# Mutating a nanobody against an Enterococcus cecorum acetyltransferase

The target was a GNAT family acetyltransferase from Enterococcus cecorum.

Target sequence: MTVTEEELLAQGYRKYTGEKVDIYYNRNICEHVSNCVRGNPQVFEVGRKPWILSDNGEAQEVMRVVNTCTTGALKYVYKGENEMEFRLEENRFALLDGDKEIGEMTWSLGDSQIMIIDHTFVDPGYRGQGLAEQLVAHGVAFAREHHYQVIPLCPFAKKEFSQKSEYQDVLRK

Starting nanobody, numbered sequentially along the chain: QVQLVESGGGLVQAGGSLRLSCAASGFIEGIRSTYWYRQAPGKEREWVAAIRSEDGRTEYADSVKGRFTISRDNAKNTVYLQMNSLKPEDTAVYYCYVFRGGEYWGQGTQVTVSA

Predicted starting complex, target first:
């Protein structure tokens, strides 16, 4: 999962735009690691200007190689996911592919501080693309914005909260 | 198109027990979770407990955890709230709630816990 472009630029990352995947590089964090060059030398080539060309590799492979960076000097934003819409509605995020609703995450408010996530669904034909994870991520961002503590009643949401340390700031203790 | 009817409220001494029922009728297919809320005089409505229809998973507000149990009888389309070790601060009107293309609230049932 990636952070927003604005957050990355504020942290000193430089953007390398691609058709499907934008790659962000922070020289100040980088230890001049050869993992990215070894992983895909067509995408990451020392001495070329620009030295990162995202479109020289398949999107899934580019993202895999970026994820091998243990220092966090490389990040990505996958723009294929940005073609899906996560629409905030009353008590839910609807997941849309164009005009077609293909998933949702729903909740109820317990009080002014409690958000109870009770349902997460993605159409089986769209599974395997990280979309349910992104629905929960949108729910977490919404909870942060509104200062809610989240109760993940939904099993999928519970799994996500159990696996992701970055969600612990909104998890009901 | 969903109707919720609470029952089982009343007057009970501290330390006592009550069992509330929420009977659902009408277009009830697709209800995903059922919630109990309560509202004491002069206070905002607060969440008490939730149960998922699909798998029966439950969650509770900290103030009632260990004392209250939410459960479901699918054959009767009824959700229960078993309230044990009642305290005066549990005095409130108790409401059941579902979201099904909109919010649906029951009429409420009064629970009064005397010292």
């Amino acid at each position: 999962m990636t952070v927003t472009e604005e957050e990355l630029l504020a942290q000193g990352y430089r953007k390398y735009t691609g058709e499907k995947v934008d790659i962000y590089y922070n020289r100040n964090i980088c230890e001049h690691v050869s993992n990215c060059v070894r992983g895909n030398p067509q995408v990451f080539e020392v001495g070329r200007k620009p030295w990162i060309l995202s479109d020289n590799g398949e999107a899934q492979e580019v993202m895999r190689v970026v994820n091998t960076c243990t220092t966090g000097a490389l990040k990505y934003v996958y723009k294929g996911e940005n073609e899906m819409e996560f629409r905030l509605e009353e008590n839910r995020f609807a997941l849309l592919d164009g005009d077609k609703e293909i998933g949702e995450m729903t909740w109820s408010l317990g009080d002014s501080q409690i958000m109870i996530i009770d349902h997460t669904f993605v159409d089986p034909g769209y599974r395997g693309q990280g979309l349910a994870e992104q629905l929960v991520a949108h729910g977490v961002a919404f909870a942060r914005e509104h200062h809610y503590q989240v109760i993940p009643l939904c099993p999928f949401a519970k799994k996500e909260f159990s696996q992701k340390s970055e969600y612990q700031d909104v998890l009901r203790k | 198109q969903v109707q919720l009817v609470e029952s089982g409220g009343g007057l009970v001494q501290a330390g006592g027990s009550l069992r509330l029922s929420c009977a659902a009728s009408g277009f009830i297919e697709g209800i995903r979770s059922t919630y109990w809320y309560r509202q004491a005089p002069g206070k905002e409505r607060e969440w008490v407990a939730a149960i998922r229809s699909e798998d029966g998973r439950t969650e509770y507000a900290d103030s009632v955890k260990g004392r209250f149990t939410i459960s479901r009888d699918n054959a009767k389309n009824t959700v229960y709230l078993q309230m044990n070790s009642l305290k005066p601060e549990d005095t409130a009107v108790y409401y059941c709630y579902v979201f099904r293309g909109g919010e649906y609230w029951g009429q409420g049932t009064q629970v009064t816990v005397s010292a």

All structures and effects on binding here were computed predictions, and none was measured.

1. The first mutant replaced F with Y at position 99 in CDR3, where the ring rested against the target's N91. With this replacement, the predicted interaction was essentially undisturbed. Tyrosine lay against N91 too, and its hydroxyl brought no evident benefit. The starting design remained the running best.

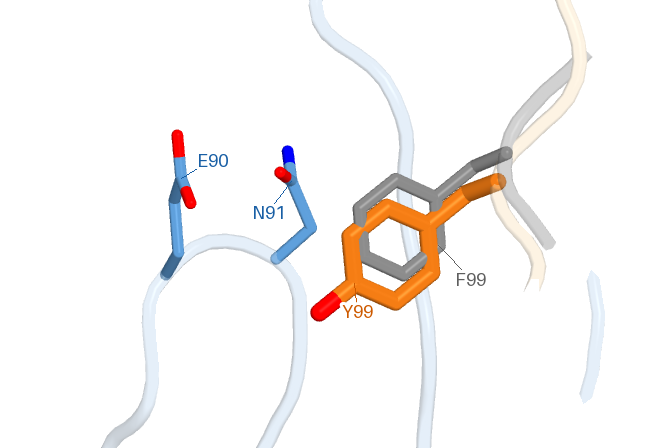
F to Y at position 99 near the target's E90 and N91, with the old side chain gray, the new one orange and target residues blue. Here and below, any dashes link polar atoms that lie close in one sampled model; the discussion ignores those that don't recur across predictions.

2. This mutant combined T to L at position 58, E to T at 59 and Y to T at 97. E59 in CDR2 had packed against the target's I151 and L153, while T58 only grazed L153, and Y97 grazed N91 and S108. The combination likely disfavored complex formation strongly, and no reliable binding arrangement emerged. Shortening residue 59 may have removed useful packing, but no replacement was tested alone.

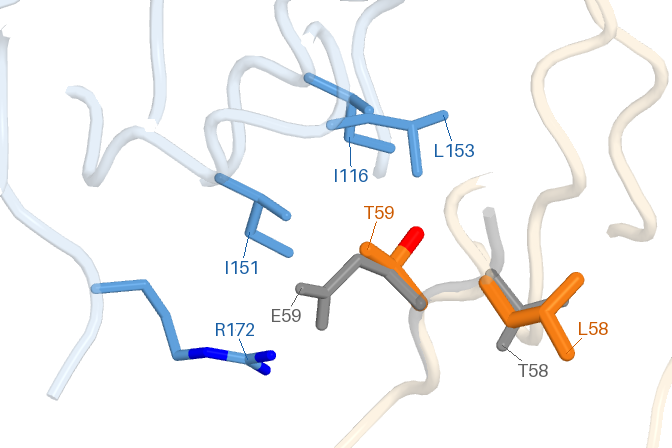
The replacements at 58 and 59, overlaid on the earlier pose beside the target's I116, I151, L153 and R172.

3. Next came R to M at position 52 and E to F at 59, both in CDR2. R52 had hydrogen-bonded to the backbone of the target's D118 and lain against L153, C154 and P155; E59 touched I151 and L153. When these were introduced, the predicted complex was far weaker. It had no dependable pose, hinting that this patch needed more than hydrophobic side chains.

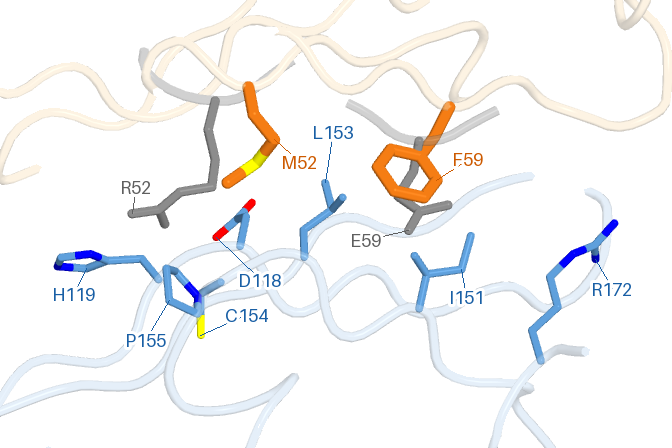
The replacements at 52 and 59 near the target's D118, I151, L153 and P155.

4. I became T at position 28, a CDR1 residue with no lasting target contact. With threonine in the binder, predicted affinity rose. The new residue made no steady contact either, so the contacts did not explain the gain. This mutant became the running best.

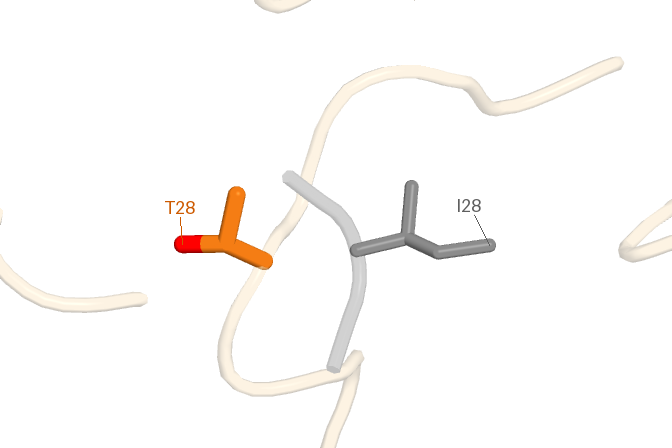
I to T at position 28, with the old binder overlaid on the new pose.

5. R to M at position 52 was tried alone, at the residue that bonded to the target's D118 backbone and touched L153, C154 and P155. It seemed to leave predicted affinity lower. Methionine kept L153 and C154 but lost P155 and the hydrogen bond, which its side chain cannot donate. New bonds from the binder's S33 and R57 apparently did not compensate, and R52 stayed.

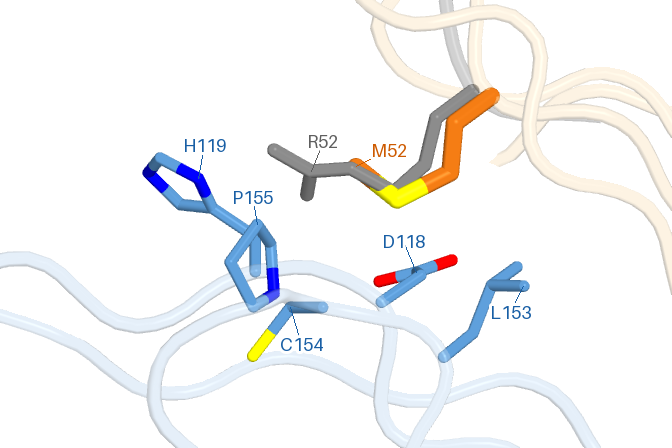
R to M at position 52 beside the target's D118, L153, C154 and P155.

6. This mutant carried S to V at position 33, F to Y at 99 and E to K at 103. S33 in CDR1 had touched the target's D118, F99 touched N91, and E103 in CDR3 sat near the similarly charged E90. Together they reinforced the modelled interaction. V33 still met D118, Y99 added T106, and K103 formed a salt bridge with E90. Turning repulsion into attraction plausibly helped, though that replacement was not isolated. All three entered the running best.

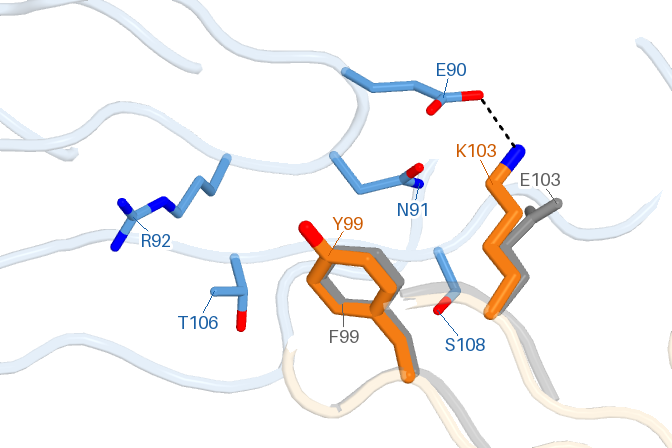
The replacements at 99 and 103 near the target's E90, N91 and T106.

7. In CDR1, R became K at position 32 and V became K at 33. R32 had formed a salt bridge with the target's E104 and both packed against and hydrogen-bonded to H119; V33 touched D118. The pair likely worked heavily against complex formation, leaving no trustworthy pose. Lysine may have been a poor substitute for arginine's flat, hydrogen-bonding tip, or too long for position 33.

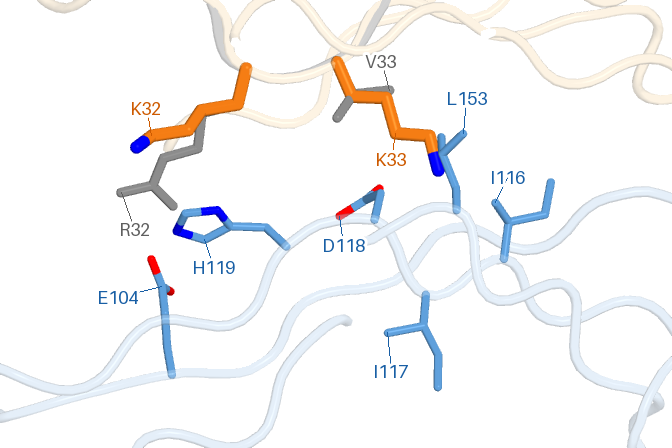
The replacements at 32 and 33, overlaid on the earlier pose near the target's E104, D118 and H119.

8. Here Y became F at position 35 and R became E at 57. Y35 in CDR1 had packed on the target's S108, I116 and D118 and hydrogen-bonded to D118; R57 in CDR2 touched P155. With both introduced, the modelled complex was weaker. F35 touched S108, G110 and I116 but lost D118, and the binder's R32 and Y37 lost polar contacts. E57 and E59 gained salt bridges to the target's K158, which may not have offset the missing hydroxyl.

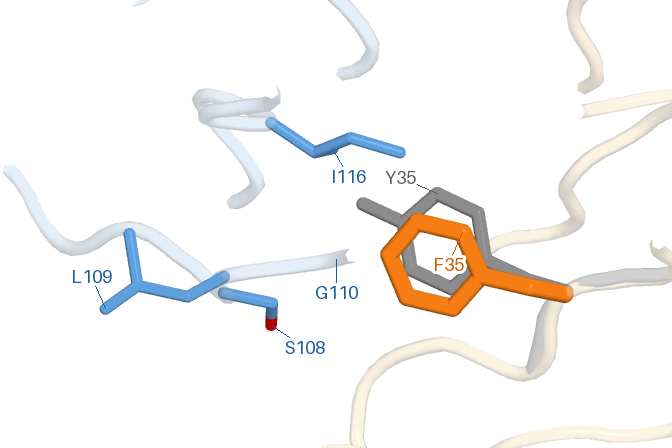
Y to F at position 35 near the target's S108, G110 and I116, with the old binder overlaid on the new pose.

9. The next mutant paired R to H at position 32 with Y to N at 35. The old residues had engaged the target's E104 and H119, and its S108, I116 and D118, respectively. With these in the binder, predicted affinity fell sharply. H32 only brushed T106 and D118, and N35 hardly reached I116. The pose shifted, and the binder's D62 lost its salt bridge to the target's R172. The shorter side chains probably could not span the same gaps.

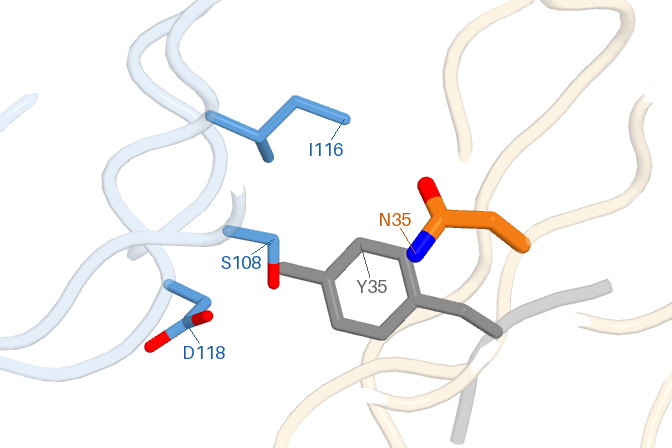
Y to N at position 35 near the target's S108, I116 and D118.

10. This mutant took Y to F at position 35, R to Y at 52 and Y to F at 99. Y35 and R52 had both hydrogen-bonded to the target's D118, and Y99 lay against N91 and T106. The set appeared to leave predicted affinity much lower, with no convincing pose. Disturbing both partners of D118 was a plausible cause, since phenylalanine at 99 had been tolerated earlier.

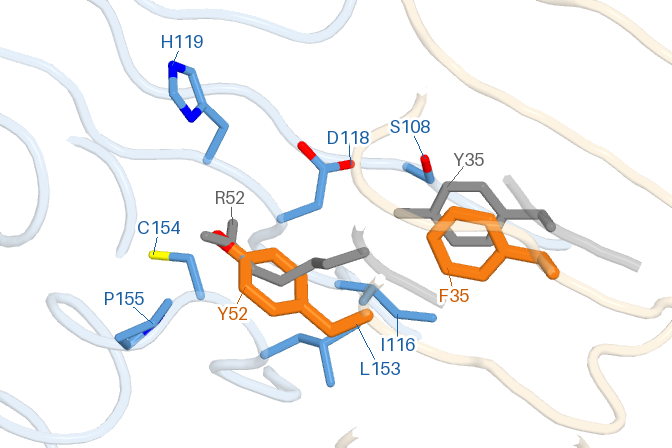
The replacements at 35 and 52 near the target's I116, D118, L153 and P155.

11. R became V at position 57 and Q replaced R at 100. R57 had touched the target's P155, while R100 in CDR3 had no steady partner. These replacements reinforced the predicted interaction. V57 merely grazed L153 and Q100 made no lasting contact, but other binder residues rearranged. V33 reached L153, R52 moved its hydrogen bond from the D118 backbone to that of L153, and E59 paired with R172, while R32 lost its E104 salt bridge. The benefit may therefore have been indirect. Both replacements joined the running best.

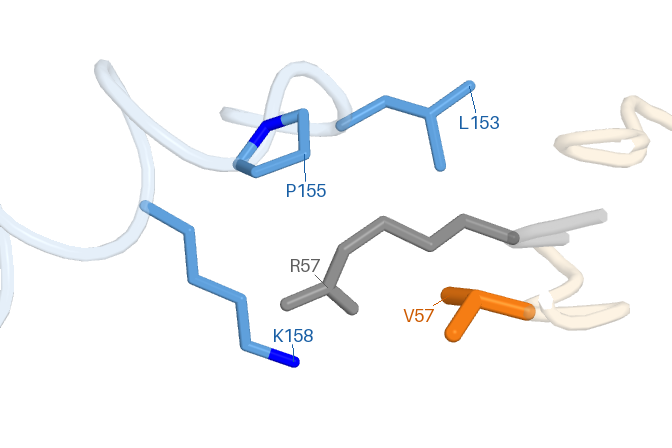
R to V at position 57 near the target's L153, P155 and K158.

12. Y became M at position 35 and P replaced Y at 99. Y35 had held the target's S108, I116 and D118; Y99 touched N91 and T106 and now also hydrogen-bonded to the E90 backbone. The pair likely disfavored complex formation. M35 kept only S108 and I116, P99 touched D118 instead of its former partners, and the binder's K103 lost N91. Neither newcomer could supply a tyrosine's ring or hydroxyl, which probably mattered.

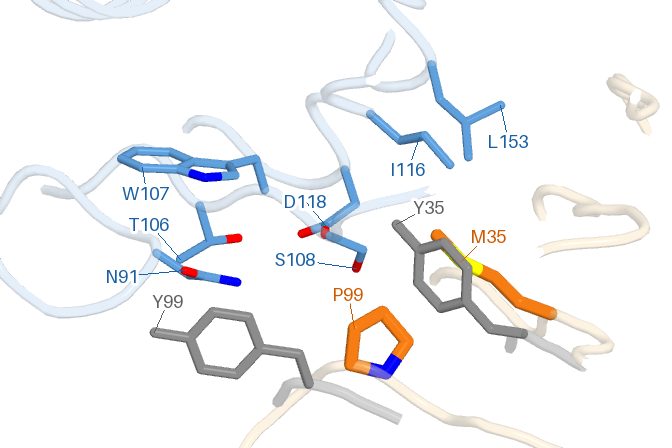
The replacements at 35 and 99 near the target's N91, T106, I116 and D118.

13. This mutant combined R to G at position 32, R to K at 52 and Y to T at 99. R32 had engaged the target's H119, R52 its L153 and P155, and Y99 its E90, N91 and T106. Once they were introduced, the computed complex was much weaker. G32 had no steady contact, K52 bonded to the D118 backbone without packing on P155, and T99 only skimmed S108 and D118. The smaller side chains presumably gave up too much contact.

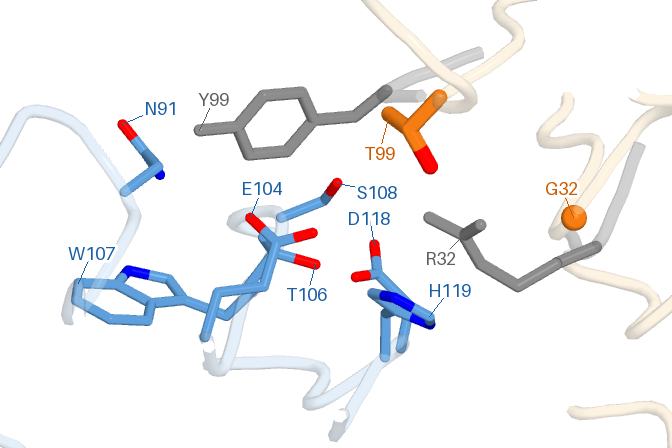
The replacements at 32 and 99 near the target's N91, T106 and H119.

14. T became S at position 58 in CDR2, which by now had no steady target contact. With serine in the binder, predicted affinity held about level. S58 found no partner either, so the missing methyl group seemed unimportant. The running best kept T58.

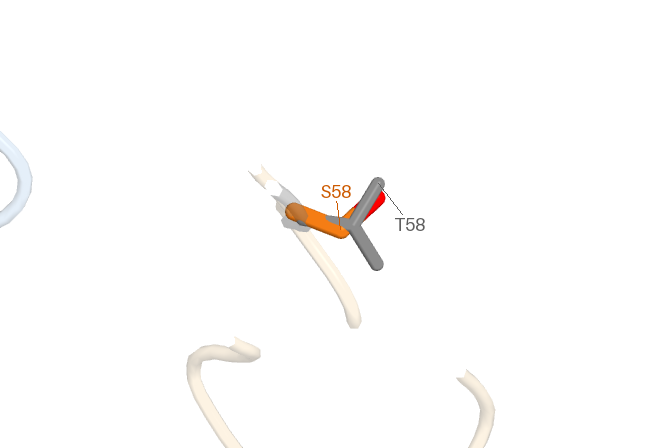
T to S at position 58.

15. S became T at position 53, another CDR2 residue without a lasting target contact. This seemed to leave predicted affinity roughly where it was. T53 also stayed clear of the target, suggesting room for a methyl group but no use for one. S53 was retained.

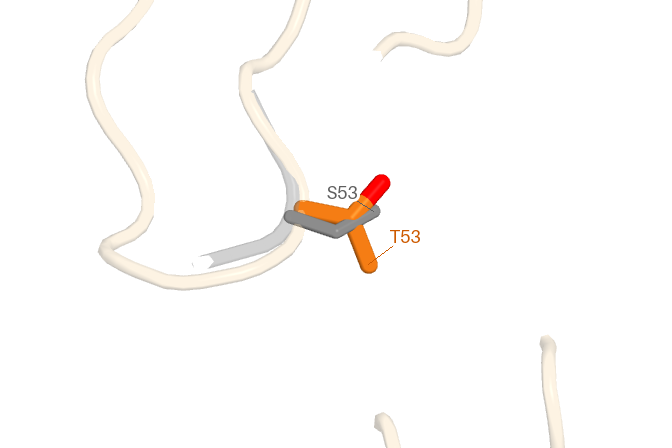
S to T at position 53.

16. Y to T at position 99 was tested alone, replacing the residue that met the target's E90, N91 and T106. The replacement undermined the predicted interaction. T99 scarcely reached S108 and D118, and the binder's K103 stopped packing on N91. A large aromatic ring seemed necessary here. The loss was milder than in mutant 13, implying that the replacements at 32, 52 or both had added to that one.

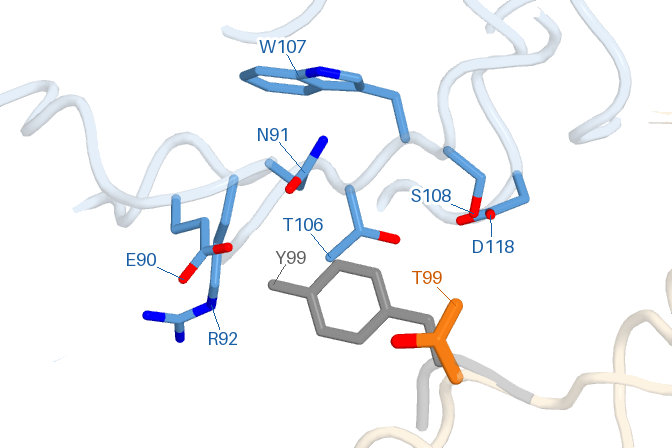
Y to T at position 99 near the target's E90, N91, T106, S108 and D118.

The overall best was mutant 11, with a confidently modelled interface and far better predicted binding than the start. It carried T28, V33, V57, Y99, Q100 and K103.

Final sequence: QVQLVESGGGLVQAGGSLRLSCAASGFTEGIRVTYWYRQAPGKEREWVAAIRSEDGVTEYADSVKGRFTISRDNAKNTVYLQMNSLKPEDTAVYYCYVYQGGKYWGQGTQVTVSA

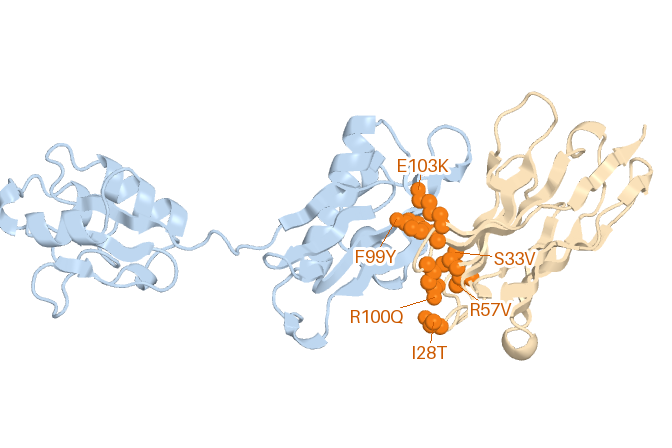
The whole final complex, with the target pale blue, the binder pale orange and side chains that differ from the start as orange spheres.

Against this target, the predictions favored tyrosine at binder position 35, covering the target's strand residues S108 and I116 and bonding to D118. They favored arginine at 52 to reach a backbone carbonyl and P155, and arginine at 32 against H119. Position 99 wanted an aromatic ring beside the target's N91, and lysine at 103 suited the acidic E90. The binder's E59 and D62 complemented the target's R172, while framework residues Y37 and W47, never varied, met the L109 backbone and the surface of G110, I116 and I151.

The predictions disfavored shrinking residue 99 or putting methionine at 52. Every mutant that altered 32, 35 or 59 also fared worse, though always with other replacements present. Small changes at 53 and 58 mattered little, whereas threonine at 28 was favored without any steady target contact.